The target is arginine--tRNA ligase from Acidobacteriota, possibly a single domain of it.

Target sequence: MVKATTTRVIAFDLDEALNFEGETGPYLQYSFVRERNIRRKLDAAGIASEVVPEQLQELAAGVWADDLWDLVLATAQIPETVAKAAETLELSLIARQALDLAQKFHAAYHHHPILHESDPALRRARLGTNLIFRKGLLELAELLGLPVPEKM

Starting minibinder: SLEELAREVRERVGGNPFSIFAYAYRESDGNEERFEELLEAVFGELEDSDDLSPETREFLREMLELFREFKSSSSSDDIKNAFLAVLIKFNLN

Structure prediction before any mutation:
């Protein structure tokens, strides 16, 4: 019986890395522009576009939808992914996480609007999530050598 | 034991608070009480460590104090609020 777990599956992952790189760049650029435009529209409307940690103490139970929370958890895993990528010398891990984060962000953008949300607690939770998403995505983009556009 | 697991988590992630939070949450398999126990154990190990700079130790103390403050709320969703607050305050604001 031949074992299917042989090391032949060890990827020289060049083709996969190139494929992710080709998709990741435009997605990250689009994500940065979308997040920045949200903040710009809030500023133009006179609505606070920043959140400080103390404001989260006031949030009621139930502000977290599952998909929004999954974005928070995925962002919090960035340091571990970076450490693993450095250990294995695999930039594809960075690119995969960046793509996953961007996909989660865009889904959350459509399901949990910020600009038109009238409940300040829901808005603050979503703004806090967007803040750590943006900072995390900036770190991943820097590691991938990808430029951050000012607007689209 | 919980202390041994906490030491292993700290060694794997090098004392990075966000890595600790992410790994501990994943190890708790979504159980918030288990997550809190593991997190407090890991930070306890970090506070006792001699190989951390005074700045890093104070940083971790502030993170744990903020988390404990938020956790004293009456709702399970308050753990998520504390988690996000810590993420924002200490490396992603």
């Amino acid at each position: 019986m031949v074992k299917a777990t042989t090391t032949r599956v060890i990827a020289f992952d060049l083709d996969e890395a190139l494929n992710f790189e080709g998709e990741t760049g435009p997605y990250l650029q689009y994500s940065f522009v979308r997040e920045r435009n949200i903040r710009r529209k809030l500023d133009a409307a006179g609505i606070a576009s920043e959140v400080v940690p103390e404001q989260l103490q006031e949030l009621a139970a139930g502000v977290w939808a599952d998909d929004l929370w999954d974005l928070v958890l995925a962002t919090a895993q960035i340091p571990e992914t970076v450490a693993k990528a450095a250990e294995t010398l695999e930039l594809s891990l960075i690119a995969r996480q960046a793509l996953d984060l961007a996909q989660k962000f865009h889904a959350a953008y459509h399901h949990h609007p910020i600009l038109h949300e009238s409940d300040p607690a829901l808005r603050r939770a979503r703004l806090g999530t967007n803040l750590i998403f943006r900072k995390g995505l900036l770190e991943l983009a820097e590691l991938l050598g990808l430029p951050v556009p000012e607007k689209m | 034991s919980l202390e041994e697991l906490a030491r292993e988590v700290r060694e794997r992630v090098g004392g990075n608070p966000f890595s600790i939070f992410a790994y501990a949450y994943r190890e708790s398999d979504g159980n918030e009480e288990r997550f809190e126990e593991l997190l407090e154990a890991v930070f306890g190990e970090l506070e006792d460590s001699d190989d951390l700079s005074p700045e890093t130790r104070e940083f971790l103390r502030e993170m744990l104090e903020l988390f404990r403050e938020f956790k004293s709320s009456s709702s399970s969703d308050d753990i998520k609020n504390a988690f996000l607050a810590v993420l924002i305050k200490f490396n992603l604001n």

All structures and binding effects here are computed rather than measured, so they may be mistaken.

## Variant 1: F70R

F70R was computed to be unfavorable. In binder helix 4, the phenylalanine had rested against the target's L56 and Q57, whereas arginine hydrogen-bonded to the Q57 backbone. A charged group may be a poor fit beside the nonpolar L56. The starting design remained the reference, the best design so far.

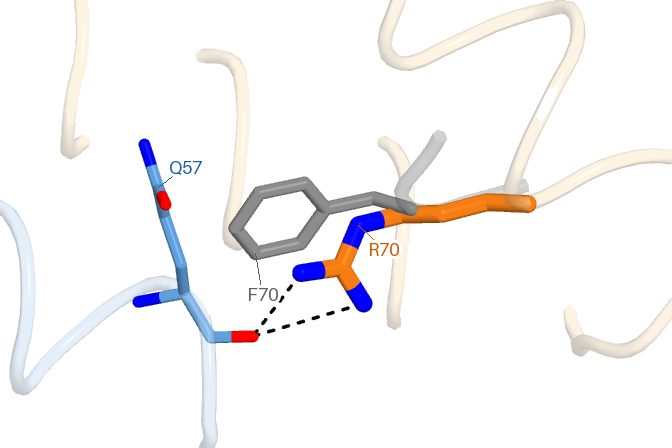
F70R beside the target's Q57, with the old binder laid onto the new pose (old side chain gray, new orange, target residues blue). These views use one predicted model apiece and draw its polar contacts as dashes; the text counts only contacts that most of the models share.

## Variant 2: Y25L/A85I/K89V

Predicted binding was much weaker with Y25L/A85I/K89V, which was discarded. Binder Y25, in helix 2, had touched the target's L73. In helix 5, A85 had met target P53 and L56, and K89 had also met P53. The variant could not be placed reliably on the target, so its contacts are unknown and no single mutation can be blamed.

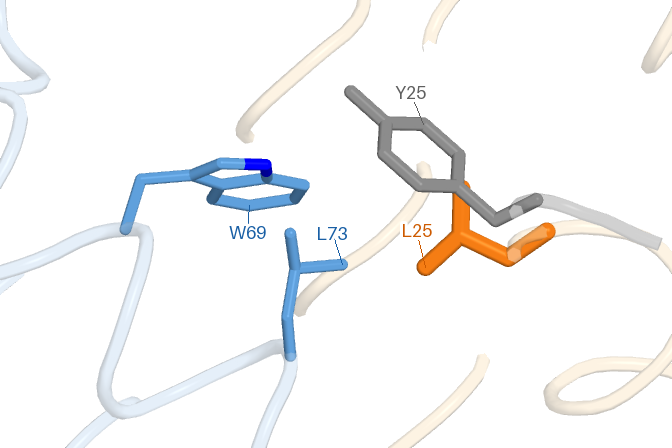
Y25L near target W69 and L73, with the variant laid onto the earlier design's pose.

## Variant 3: F18S

F18S gave a predicted gain and became the reference. The bulky ring in binder helix 2 had only grazed target A76 and P79. Serine sat against A76 and hydrogen-bonded to its backbone, suggesting that a small polar group uses this spot better than a large hydrophobic one.

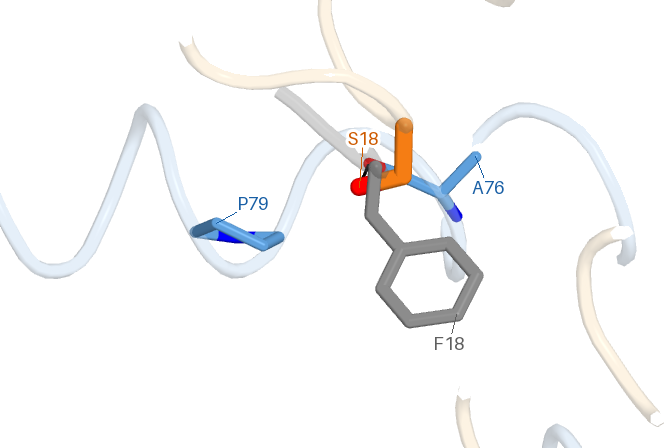
F18S with target A76 and P79.

## Variant 4: L84I

With L84I, the modelled interface deteriorated. The leucine in binder helix 5 had nestled among target L56, W64, G128 and I132. Isoleucine kept W64 and I132 but traded the others for W69 and V72. Both side chains are hydrophobic and equal in size, so shape probably mattered: isoleucine branches closer to the backbone. Leucine stayed.

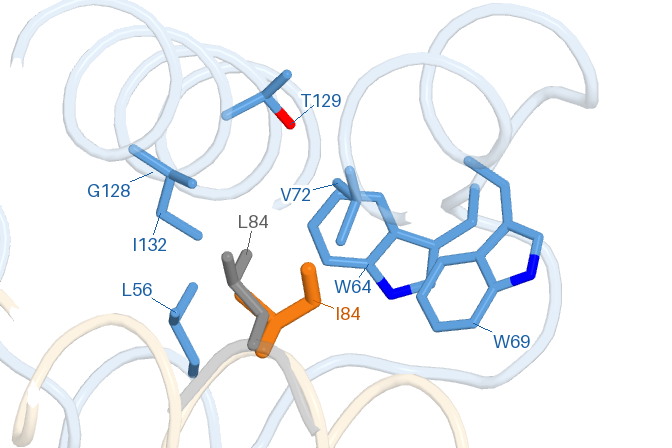
L84I among target L56, W64, W69, V72, G128, T129 and I132.

## Variant 5: N91E/L92E

N91E/L92E left predicted affinity about the same and was not kept. At the end of binder helix 5, E91 lay against target K135, which the asparagine had only brushed, but formed no salt bridge. Position 92 exchanged target L131 and K135 for P53. This end of the helix seems tolerant of charge.

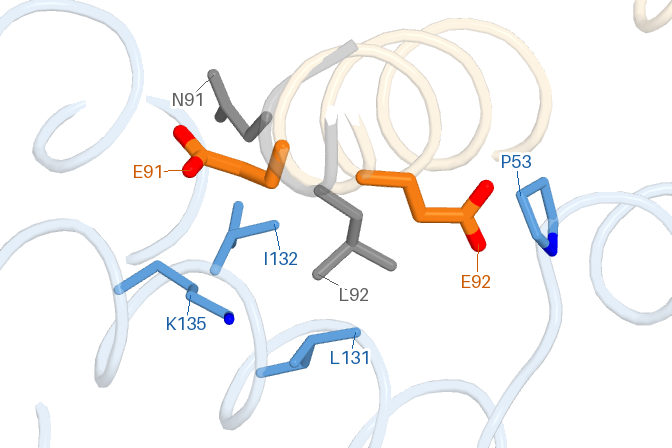
N91E and L92E near target P53, L131, I132 and K135.

## Variant 6: Y23R/K80R

Predicted binding was stronger with Y23R/K80R, and both mutations entered the reference. In binder helix 2, Y23 had made no lasting contact, while R23 formed a salt bridge with target E80. In helix 5, binder R80 lay against target W64 and W69, as the lysine had. The new charge pair is a plausible cause, although neither mutation was tested alone.

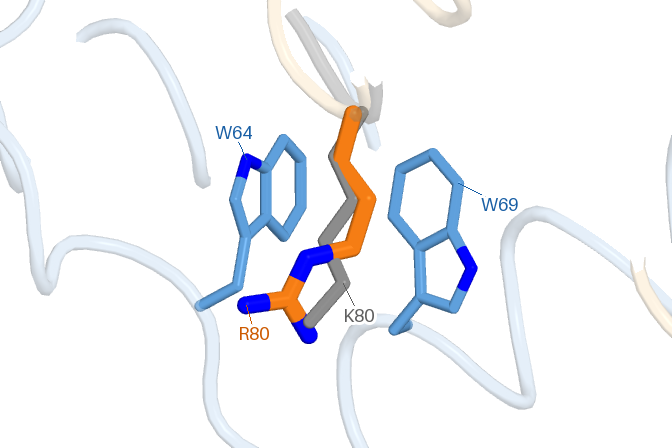
K80R against target W64 and W69.

## Variant 7: R12I

R12I was computed to be roughly neutral and was not adopted. The arginine in binder helix 1 had formed a salt bridge with target E80, which isoleucine scarcely reached. The bridge may have been dispensable because binder R23 could pair with the same glutamate.

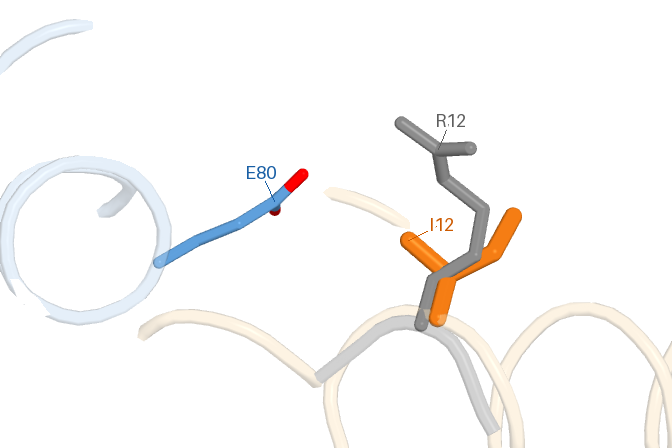
R12I near target E80.

## Variant 8: G14R/D77G/F83I

The modelled interface improved with G14R/D77G/F83I, which became the reference. Binder loop positions 14 and 77 had no consistent target contact just before or after the change. In helix 5, I83 retained the phenylalanine's contact with target W69 but lost L73. Elsewhere, binder S76 gained a hydrogen bond to the backbone of target L59. The flexible glycine might have helped that loop settle, but the contacts leave the cause uncertain.

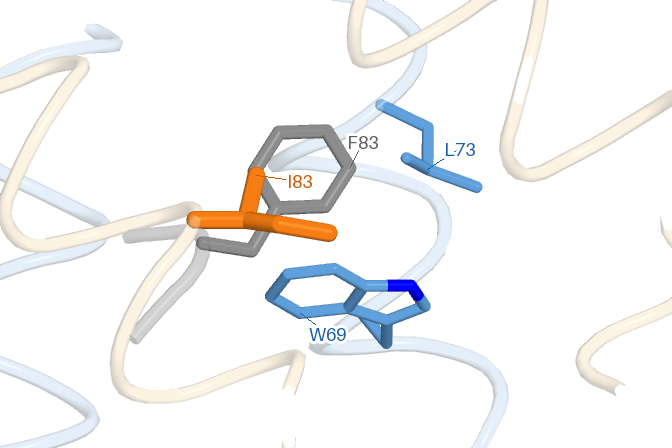
F83I beside target W69 and L73.

## Variant 9: R12I/N81S

Predicted binding hardly changed with R12I/N81S, so the reference stood. Binder position 12 now stayed clear of the target with either side chain. In helix 5, S81 preserved the asparagine's hydrogen bonds to target W64 and the L59 backbone, and also touched Q57. Serine apparently could do the same polar job.

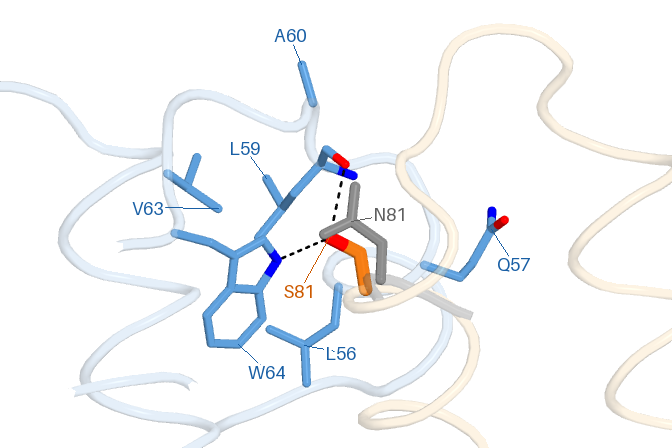
N81S among target L56, Q57, L59, A60, V63 and W64.

## Variant 10: F70A

F70A brought no clear predicted gain or loss and was set aside. The binder's ring had covered target P53, E54 and Q57, while alanine reached only Q57. The ring thus seemed dispensable in this background, hinting that the earlier F70R suffered from what arginine introduced.

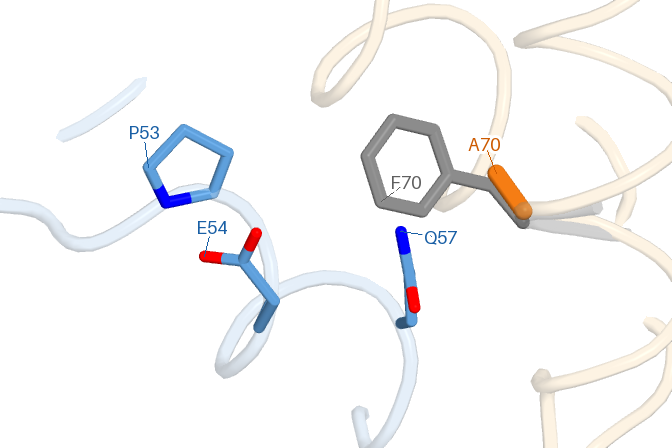
F70A near target P53, E54 and Q57.

## Variant 11: N81S

On its own, N81S was again computed to be about neutral, and asparagine was retained. The binder's serine once more held the hydrogen bonds to target W64 and the L59 backbone. This makes it unlikely that the earlier pairing with R12I had hidden opposing effects.

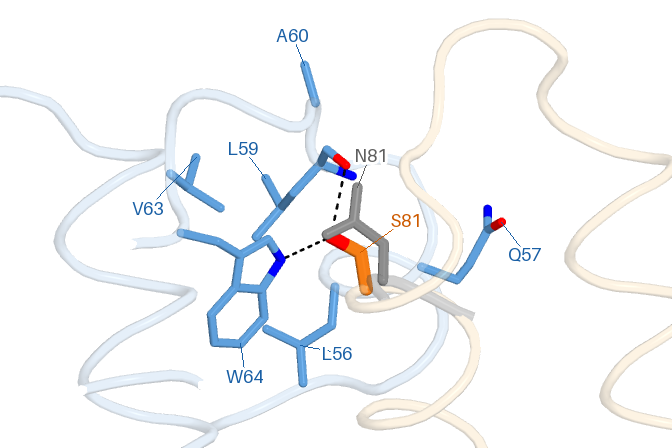
N81S with target L56, Q57, L59, A60, V63 and W64.

## Variant 12: N16D/L66R/A82L

N16D/L66R/A82L caused a large predicted loss and was dropped. Binder loop residue 16 touched target P79 as either asparagine or aspartate. R66 in helix 4 and L82 in helix 5 both reached target Q57, where their predecessors had made no stable contact. Meanwhile, binder R26 lost its salt bridge with target D70 and its contact with L73. Crowding near Q57 may have shifted the binder, though the mutations cannot be judged separately.

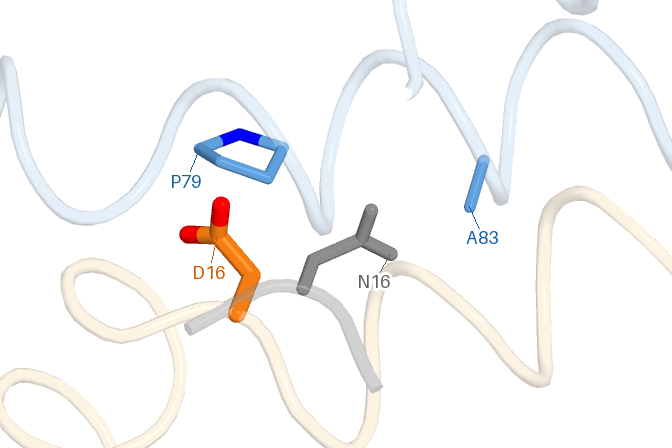
N16D near target P79 and A83.

## Variant 13: F70A/I88Y

Predicted affinity was lower for F70A/I88Y, leaving the reference unchanged. In binder helix 5, I88 had touched target P53, G128 and L131. Tyrosine spread across V51, V52, P53, L56, L131 and I132 and hydrogen-bonded to the V51 backbone. However, binder A70 gave up target P53 and E54, and the binder lost hydrogen bonds to Q57 and the salt bridge to D70. Since F70A alone had been neutral, either the tyrosine or the combination was probably responsible.

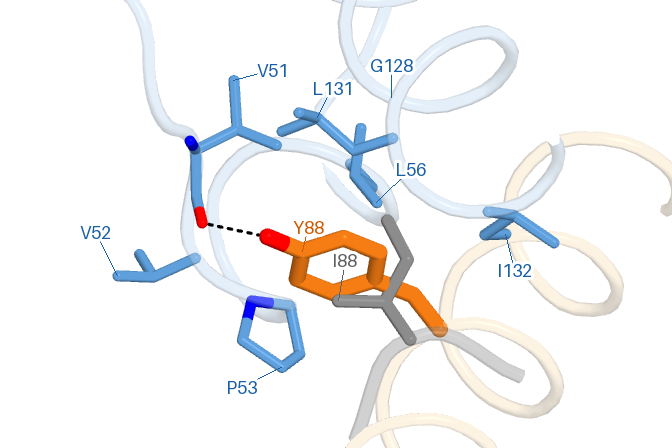
I88Y among target V51, V52, P53, L56, G128, L131 and I132.

## Variant 14: V13T/I88Y

V13T/I88Y was computed to be favorable and became the reference. Position 13, in binder helix 1, only skimmed target E80 with either residue, while nearby R14 gained a salt bridge to target E87. Binder Y88 made the same broad contacts and V51 hydrogen bond as in the previous variant, now with F70 present. The tyrosine may need that ring, which also borders target P53, but a contribution from T13 cannot be excluded.

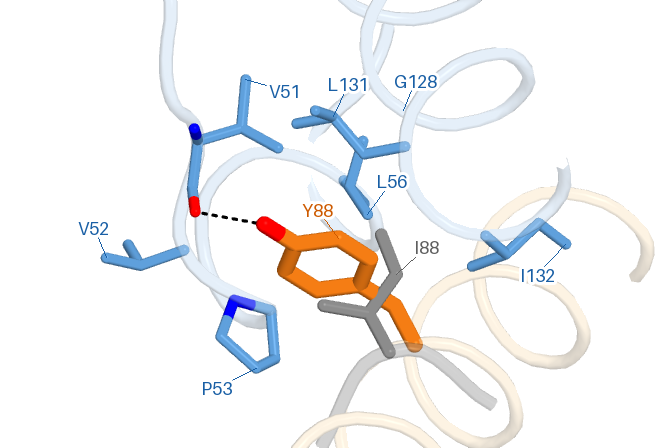
I88Y with target V51, V52, P53, L56, G128, L131 and I132.

## Variant 15: S18I/R80L/Y88F

Predicted affinity fell sharply with S18I/R80L/Y88F, and the variant was rejected. It removed the binder hydroxyls that had bonded to the backbones of target A76 and V51, and replaced the arginine lying against W64 and W69. No dependable binding arrangement emerged. Losing these polar groups may have mattered, but their individual shares are unknown.

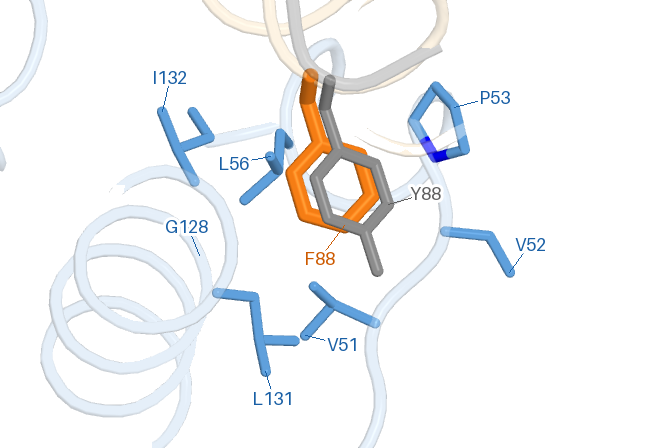
Y88F near target V51, V52, P53, L56, G128, L131 and I132.

## What the predictions favor

Variant 14 was the best design overall, with far stronger predicted binding than the start. It carried V13T/G14R/F18S/Y23R/D77G/K80R/F83I/I88Y.

Final sequence: SLEELAREVRERTRGNPSSIFARAYRESDGNEERFEELLEAVFGELEDSDDLSPETREFLREMLELFREFKSSSSSGDIRNAILAVLYKFNLN

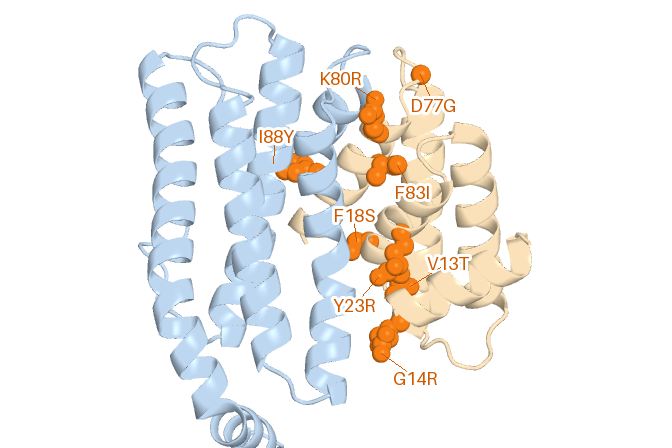
The final complex, with the target pale blue, the binder pale orange and side chains that differ from the start as orange spheres.

The predictions favor a largely nonpolar face on binder helix 5. Leucine at 84 sits among target L56, W64 and I132, and a long basic side chain at 80 lies against W64 and W69. Tyrosine at 88 covers the patch around target P53 and L131 and bonds to the V51 backbone, though it was part of a gain only alongside binder T13 and F70.

Around this face, the models favor small polar side chains: serine at binder 18 for the target's A76 backbone, and asparagine or serine at 81 for W64 and the L59 backbone. Binder arginines at 14, 23 and 26 complement the target's acidic E87, E80 and D70, respectively. Binder positions 12, 91 and 92 appear more forgiving.

The predictions argue against arginine at binder 70, isoleucine at 84 and phenylalanine at 18. Evidence from combined mutations also suggests avoiding added bulk around target Q57, pairing binder A70 with Y88, or making positions 18, 80 and 88 nonpolar all at once.